The target is CTC_01256, a protein of the UPF0102 family from Clostridium tetani. Its binding site centers on one helix, where tyrosines and aliphatic side chains sit among lysines and a glutamine, and it extends onto neighboring strands and loops.

Target sequence: MNSYNKQIGNIGEAVAENYLIQNGYIILDRNFSCRVGEIDIIGKDGDIISFLEVKSRYGNLYGSPGESVNFAKQYKIYKTAQLYILKKKLNRFYFRFDVIEIIFNNYNDDYSIRLIKDAFQL

The binder is a nanobody (VHH) of 116 residues, starting from this sequence: QLQLVESGGGLVQAGGSMRLSCAASGSIPGYQMGWHRQAPGKQRELVAAILDDAPYYDDSVKGRFTISRDNTKNTVYLQMNSLKVEDTAVYYCARAERLSAEPDYWGQGTQVTVSS

Here is the predicted structure of the unmutated complex.
């Protein structure tokens, strides 16, 4: 179970990255972490730098997951984003927090992807 | 208008220690507080910053400097250990909004001189 969950998470991040590139994002960093948290993907969507959380699971459900990233996780992402901004000296950019959800089909290799731009604000 | 007042600078020998203080005239919780420095002939550079309990350090000072704050005194500190001649600069306290690389308030600065 643990290695299975790790495997689906790794696959989900790869799928998310490819989708973002196809949608015009430039990938700046992956799995940026520090003592206060981590961010799965950091990308540039035009003049906006997006801090992205990747959520993946198996299921038949359409709709949302849209459960938003819970507040504790949002705060960790926010603090981690601030450290990234300082480390990379990102002046004169706009910042956004996005969520990308991937739902893998239980029966085949199909999956659905949903990119939720501006998923939460702080 | 927020004012930031640095103190604690002076002359110290290489290898020594020094603690800088920055007193703020207003509330600092929720803001990024930081220390920048400007050596002669160089551009001002970020040394350390702190947002809530999350510190950031430039690679040149990591492991030697510690930023902290006391919200009840509206004061930010920079503990500088193992000082090098290259640390000689005017040190400025600064405040920035969250998710910003640019401070919106600056102190007047305090001179730190490290002699060999």
């Amino acid at each position: 179970m643990n290695s299975y969950n790790k495997q689906i998470g790794n696959i989900g991040e790869a799928v998310a990255e490819n989708y973002l590139i196809q949608n015009g994002y430039i990938i700046l960093d992956r799995n940026f972490s520090c003592r206060v948290g981590e961010i799965d993907i950091i990308g540039k969507d035009g003049d906006i730098i997006s801090f992205l959380e990747v959520k993946s699971r198996y299921g038949n459900l359409y709709g949302s997951p849209g459960e938003s990233v819970n507040f504790a996780k949002q705060y960790k992402i926010y603090k981690t984003a601030q450290l990234y901004i300082l480390k990379k000296k990102l002046n004169r950019f706009y910042f956004r927090f996005d969520v990308i959800e991937i739902i893998f089909n239980n029966y085949n290799d199909d999956y659905s992807i949903r990119l939720i731009k501006d998923a939460f604000q702080l | 208008q927020l004012q930031l007042v640095e103190s604690g600078g002076g002359l110290v020998q290489a290898g020594g220690s020094m603690r800088l203080s920055c007193a703020a005239s207003g509330s600092i919780p929720g803001y990024q507080m930081g220390w920048h420095r400007q050596a002669p002939g160089k551009q001002r550079e970020l040394v350390a910053a702190i947002l809530d309990d999350a510190p950031y350090y430039d690679d040149s000072v990591k492991g030697r400097f510690t930023i902290s704050r006391d919200n009840t005194k509206n004061t930010v500190y920079l503990q500088m250990n193992s000082l090098k001649v290259e640390d000689t600069a005017v040190y400025y306290c600064a405040r920035a909004e969250r998710l910003s690389a640019e401070p919106d308030y600056w102190g007047q600065g305090t001179q730190v001189t490290v002699s060999s």

All structures and binding outcomes here are computed predictions, not measurements. Residues are numbered sequentially along each chain, without an antibody numbering scheme.

In the starting design, the binder's CDR2 meets target Tyr75, Tyr78 and Lys79 and continues along the helix to Lys87. CDR3 covers target Gln82 and Ile85 and reaches Asn91 and Phe97, while CDR1 and the framework both contact target Leu86. Each variant is made from the reference, meaning the best design so far, and is compared with it. The starting design is the first reference.

The first edit is L99M in CDR3. Binder Leu99 lies against target Tyr78, Ala81, Gln82, Ile85 and Phe97, with a backbone hydrogen bond to Gln82. L99M is predicted to weaken binding to the target, and leucine stays. The variant cannot be placed reliably, so its contacts are unknown. Methionine is hydrophobic too, but its longer, more flexible chain may fill this space less snugly than branched leucine.

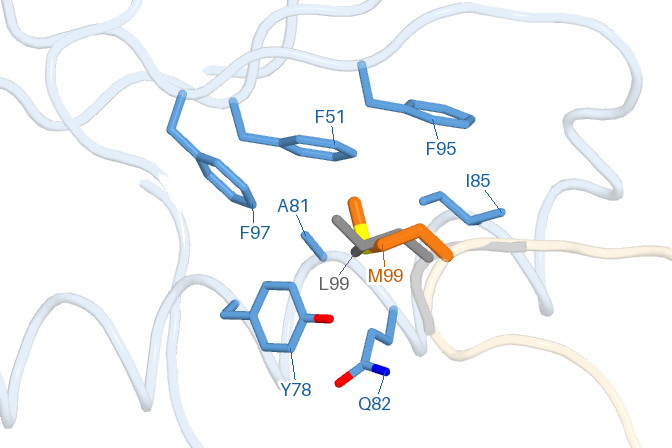
L99M among target Tyr78, Gln82, Ile85 and Phe97, with the old side chain gray, the new one orange and target residues blue. Only one of the repeated predictions is pictured each time, with dashes for its possible hydrogen bonds; the description keeps to bonds found in a majority of the models.

D52Q changes a CDR2 aspartate that hydrogen-bonds to target Tyr75. If D52Q is introduced, the predicted result is a large loss of binding, so the edit is dropped. No dependable complex emerges. A carboxylate is a good acceptor for a tyrosine hydroxyl, and glutamine, longer and neutral, probably fails to reproduce that pairing.

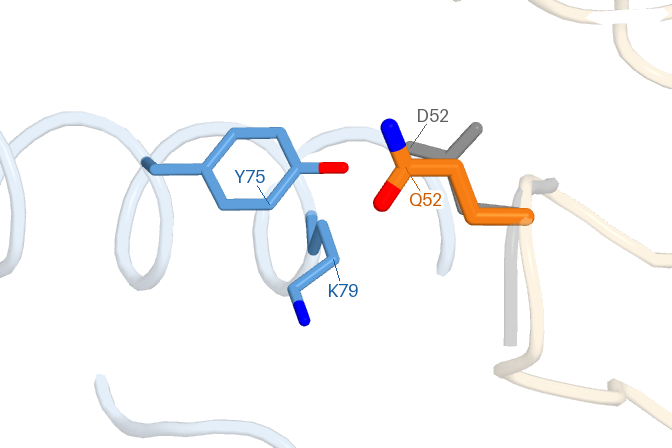
D52Q beside target Tyr75 and Lys79, laid onto the earlier design's pose.

L99G removes the CDR3 side chain that sits between the target helix and Phe97 on the adjacent strand. The binder bearing L99G falls far below the reference in predicted binding and is set aside. Its position on the target is uncertain. Glycine would leave a hydrophobic space empty and could also loosen the loop that hydrogen-bonds to target Gln82.

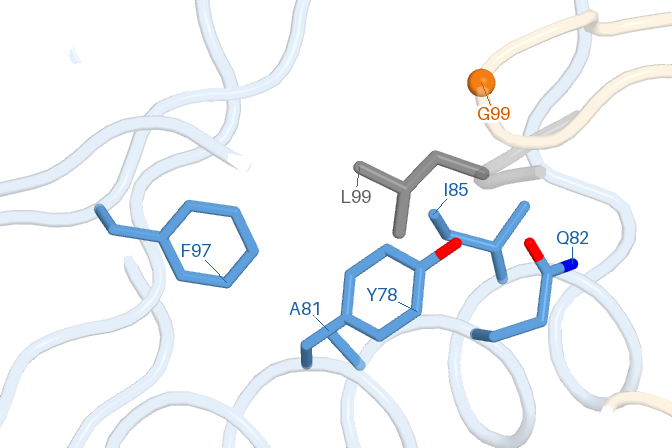
L99G on the earlier design's pose, with target Tyr78, Ala81, Gln82, Ile85 and Phe97.

The next variant combines D52Y in CDR2 with A101S in CDR3. Binder Asp52 bonds to target Tyr75, and binder Ala101 rests on target Asn91. Carrying both edits, the binder is expected to bind far less well than the reference, and neither is kept. There is no trustworthy structure to inspect. A bulky ring replaces a small acid while a hydroxyl is added elsewhere, and this comparison cannot separate their effects.

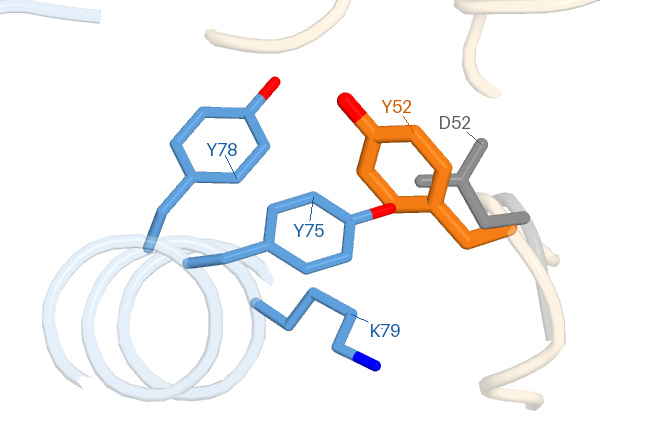
D52Y near target Tyr75, Tyr78 and Lys79, overlaid on the earlier design's pose.

L99F puts an aromatic ring where the binder's leucine meets target Ala81, Ile85 and Phe97. Predicted affinity drops sharply with this edit, and the reference stands. The variant has no well-defined bound arrangement. Hydrophobicity alone seems insufficient here, perhaps because a broad, rigid ring cannot enter a space that suits leucine.

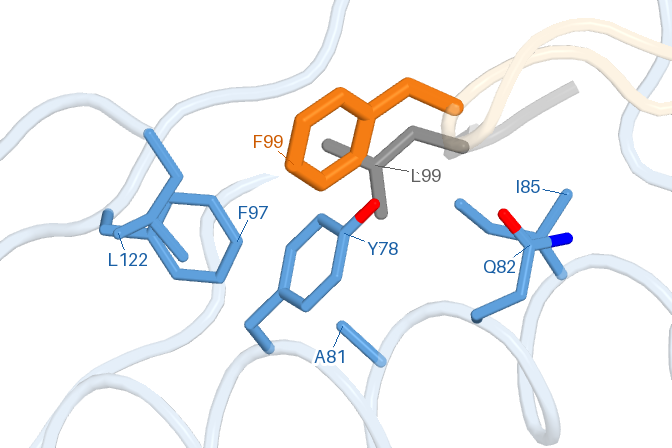
L99F placed on the earlier design's pose, near target Tyr78, Ile85, Phe97 and Leu122.

D52P replaces the binder's hydrogen-bond partner for target Tyr75 with proline. There is reason to expect that D52P makes binding much weaker, and it is not retained. Its contacts cannot be assigned with confidence. Proline offers no side-chain acceptor and restricts the backbone, so it may both remove the bond and reshape CDR2.

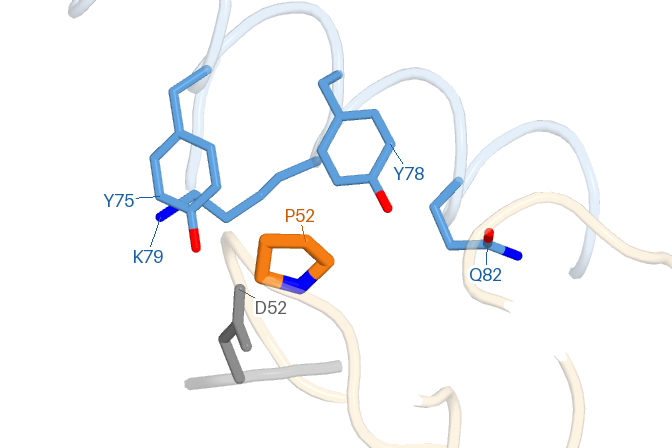
D52P with target Tyr75, Tyr78, Lys79 and Gln82, on the earlier design's pose.

L99Y brings a ring and a hydroxyl to the largely nonpolar contact between binder Leu99 and target Ala81, Ile85 and Phe97. The edit greatly weakens modelled binding, and leucine again stays. No convincing placement is found. As with phenylalanine, bulk is a likely obstacle, and burying a hydroxyl without a partner could add to the cost.

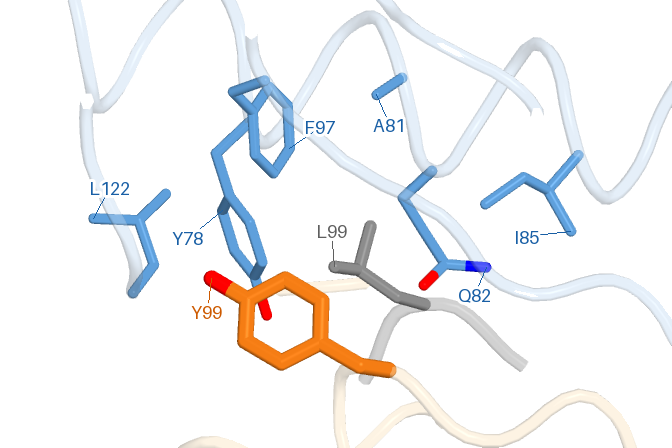
L99Y laid onto the earlier design's pose, among target Tyr78, Ile85, Phe97 and Leu122.

Q32T shortens a CDR1 residue that leans on target Leu86. If Q32T is introduced, predicted binding improves, and this variant becomes the reference. Binder Thr32 only grazes target Gln82 and Leu86, but its surroundings change. Binder Gly30 gains a backbone hydrogen bond to target Tyr78, and binder Leu51 and Asp52 settle against target Lys79 and Tyr75, respectively. Binder Leu99 gives up its packing against target Ala81 and Gln82. The benefit is probably indirect, with a compact, neutral side chain letting CDR1 and CDR2 sit closer to the helix.

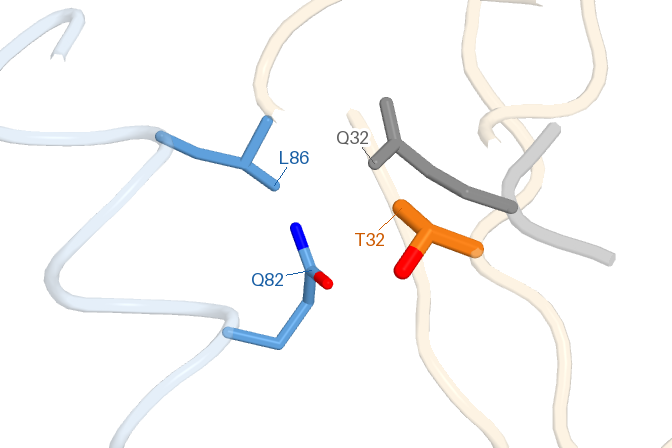
Q32T next to target Gln82 and Leu86.

A101I enlarges a CDR3 alanine that now makes only light contact with target Ile85, Leu86, Leu90 and Asn91. The binder bearing A101I is predicted to underperform the reference by a wide margin, so alanine remains. The complex is too uncertain to read. Those light contacts may mark a confined space at the end of the helix, with room for a methyl group but little more.

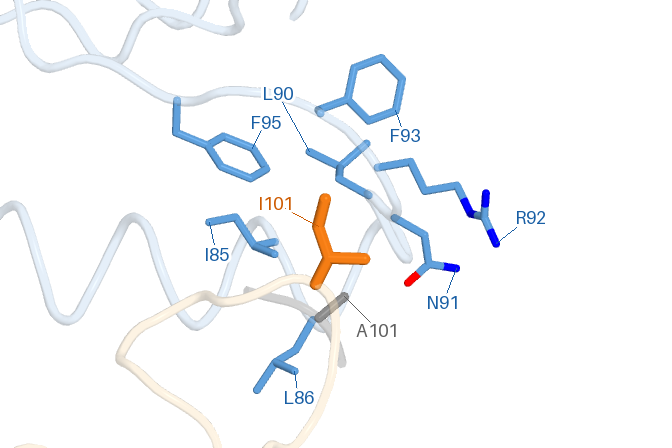
A101I on the earlier design's pose, surrounded by target Ile85, Leu86, Leu90 and Asn91.

G30L adds a side chain to the CDR1 glycine whose backbone bonds to target Tyr78. Carrying G30L, the binder has poorer computed binding than the reference, and the edit is dropped. Binder Leu30 merely brushes target Tyr78 and the hydrogen bond is gone, although binder Asp52 gains a salt bridge to target Lys79. Glycine probably permits a close approach or a backbone conformation that leucine cannot match.

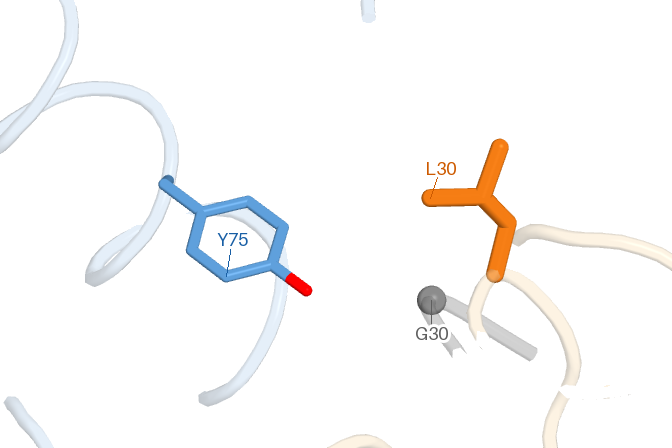
G30L shown with target Tyr75.

T32D places an acid where the binder's threonine lightly meets target Gln82 and Leu86. Predicted affinity is much lower with this edit, and threonine is kept. No reliable binding geometry results. Aspartate is close to threonine in size, which suggests that the trouble lies in confining a charge beside neutral and nonpolar groups.

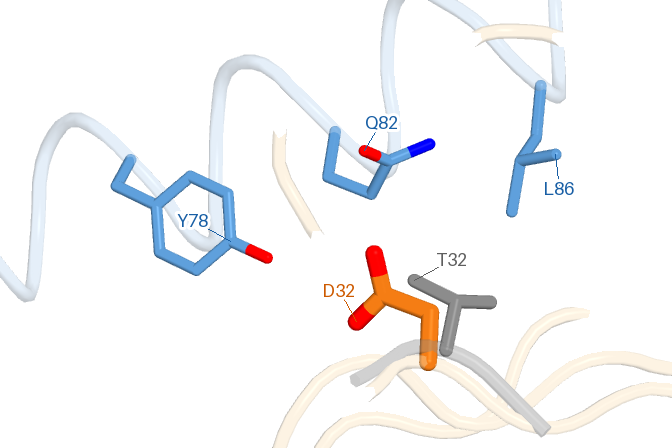
T32D overlaid on the earlier design's pose, with target Tyr78, Gln82 and Leu86.

P55T in CDR2 and E97P in CDR3 come together. Binder Pro55 has marginal contact with target Leu83, as binder Glu97 does with target Gln82. There is reason to expect that the pair makes binding stronger, and both edits join Q32T in the reference. The new residues make the same faint contacts, so these do not explain the gain. Altered loop flexibility or the removal of a charge could contribute, but neither edit can be credited alone.

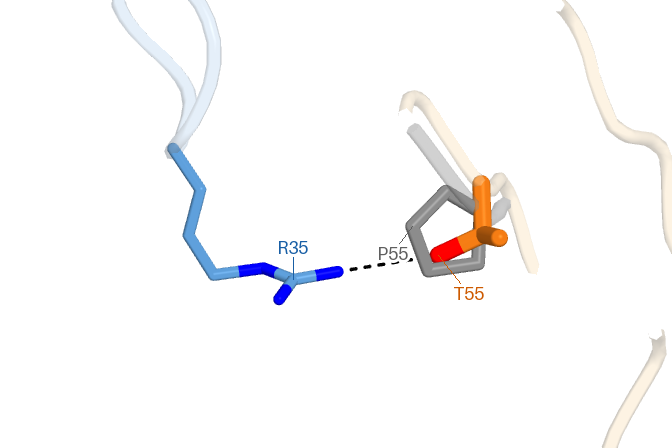
P55T shown with target Arg35.

Y56E exchanges a CDR2 tyrosine, which lies along target Lys87, for glutamate. The edit is predicted to weaken binding and is not carried forward. Binder Glu56 only skims target Leu83 and Lys87, forming no salt bridge. Framework Leu46 of the binder loses target Leu86, while binder Asp52 gains packing against target Lys79. A broad ring against the lysine's hydrocarbon chain appears to be worth more here than an opposite charge.

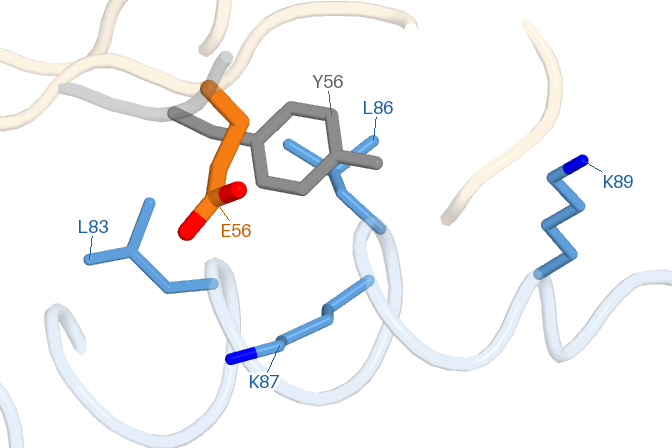
Y56E near target Leu83, Leu86, Lys87 and Lys89.

T32E alters the CDR1 threonine, which in the present reference rests against target Gln82. If T32E is introduced, binding is expected to suffer severely, and the reference is unchanged. The variant's contacts remain unresolved. Glutamate combines the length of the original glutamine with the charge of aspartate, consistent with a preference for a small, uncharged residue.

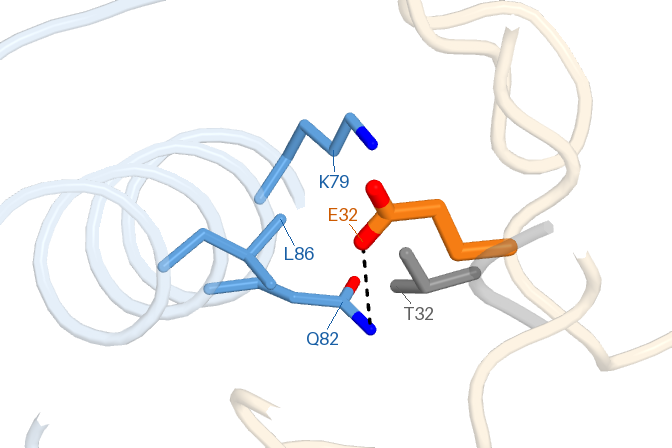
T32E beside target Lys79, Gln82 and Leu86.

L99P changes the CDR3 leucine, now in contact with target Tyr78, Ile85, Phe95 and Phe97 and still bonded through its backbone to target Gln82. The binder bearing L99P ranks far below the reference in predicted binding and is discarded. It has no credible docked structure. Proline lacks both leucine's reach and a backbone NH, so it could disturb the packing and the hydrogen bonding at once.

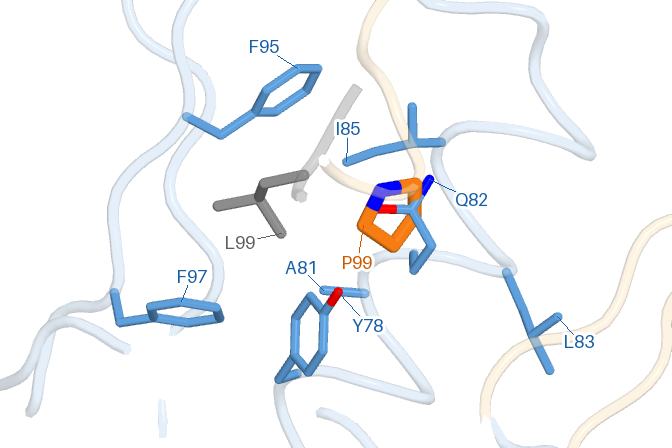
L99P on the earlier design's pose, with target Tyr78, Gln82, Ile85, Phe95 and Phe97.

D52Y now appears alone, replacing a binder aspartate that both bonds to and presses against target Tyr75. Carrying D52Y, the binder is greatly impaired in modelled binding, so aspartate stays. Again the complex is poorly defined. In this reference the edit is damaging without A101S. Taken with glutamine and proline, tyrosine suggests that the position needs a short, charged hydrogen-bond acceptor.

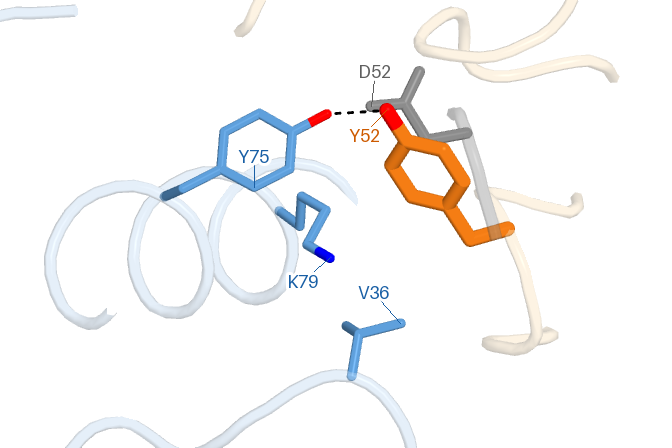
D52Y among target Val36, Tyr75 and Lys79.

A54D adds a carboxylate to a CDR2 alanine nestled against target Val36, Lys79 and Leu83. Computed affinity falls with this edit, and alanine is retained. Binder Asp54 keeps the contact with target Val36 and forms a salt bridge to Lys79, but no longer packs against Leu83. Binder Asp53 loses its own bridge to that lysine, and binder Thr32 loses its packing against target Gln82. The new acid seems to take over an existing charge pair at the expense of close fit.

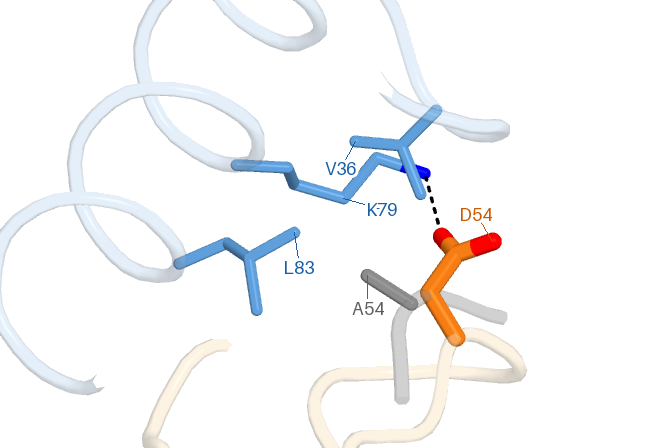
A54D with target Val36, Lys79 and Leu83.

A96Y puts a large aromatic side chain on a CDR3 position where alanine has no steady contact with the target. There is reason to expect that A96Y makes binding stronger, and the variant becomes the reference. Binder Tyr96 reaches target Leu86, while binder Leu99 loses its contact with target Tyr78. The ring probably spans a gap that alanine leaves open, covering enough nonpolar surface to outweigh that loss.

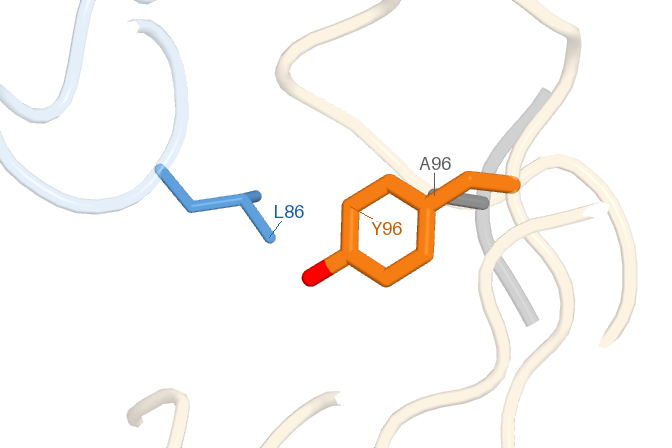
A96Y beside target Leu86.

This variant is the best overall. It carries Q32T, P55T, A96Y and E97P, its predicted binding is far better than that of the starting design, and its interface is modelled with confidence.

Final sequence: QLQLVESGGGLVQAGGSMRLSCAASGSIPGYTMGWHRQAPGKQRELVAAILDDATYYDDSVKGRFTISRDNTKNTVYLQMNSLKVEDTAVYYCARYPRLSAEPDYWGQGTQVTVSS

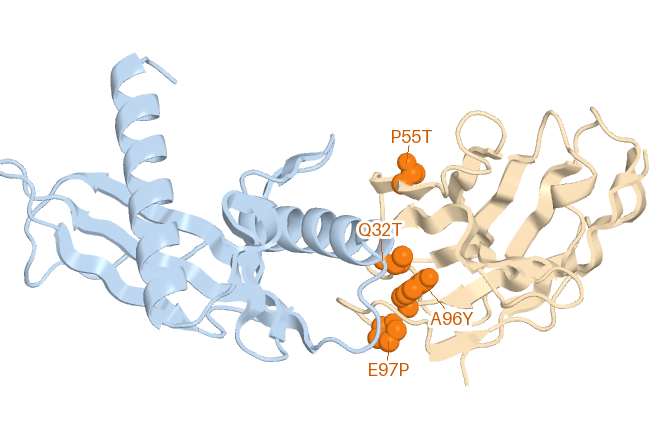
The whole final complex, with the target pale blue, the binder pale orange and the side chains that differ from the start as orange spheres.

The predictions favor a binder that fits closely along the target helix from Tyr75 to Lys87. In CDR3, they favor leucine at position 99, seated against target Ile85, Phe95 and Phe97, with backbone hydrogen bonds from binder Leu99 and Ser100 to target Gln82. Methionine costs predicted binding there, and glycine, proline, phenylalanine and tyrosine cost much more. Binder position 101 suits alanine beside target Asn91, whereas position 96 benefits from a tyrosine that joins binder Leu46 and Tyr56 around target Leu86.

In CDR2, the predictions favor binder Asp52 for target Tyr75, a small nonpolar Ala54 for target Val36 and Leu83, and an aromatic Tyr56 for target Lys87. That tyrosine also hydrogen-bonds to target Lys89 in the final model, and binder Asp53 supplies the salt bridge to target Lys79. In CDR1, they favor glycine at position 30 and a compact, neutral threonine at 32. Binder Thr55 and Pro97 are supported only as a pair.

The changes to avoid, by the same predictions, are added bulk at binder positions 30, 52, 99 and 101, and new acids at 32, 54 and 56, even though the target helix carries lysines. The one enlargement that helps predicted binding on its own comes at a position that had no steady target contact to disturb.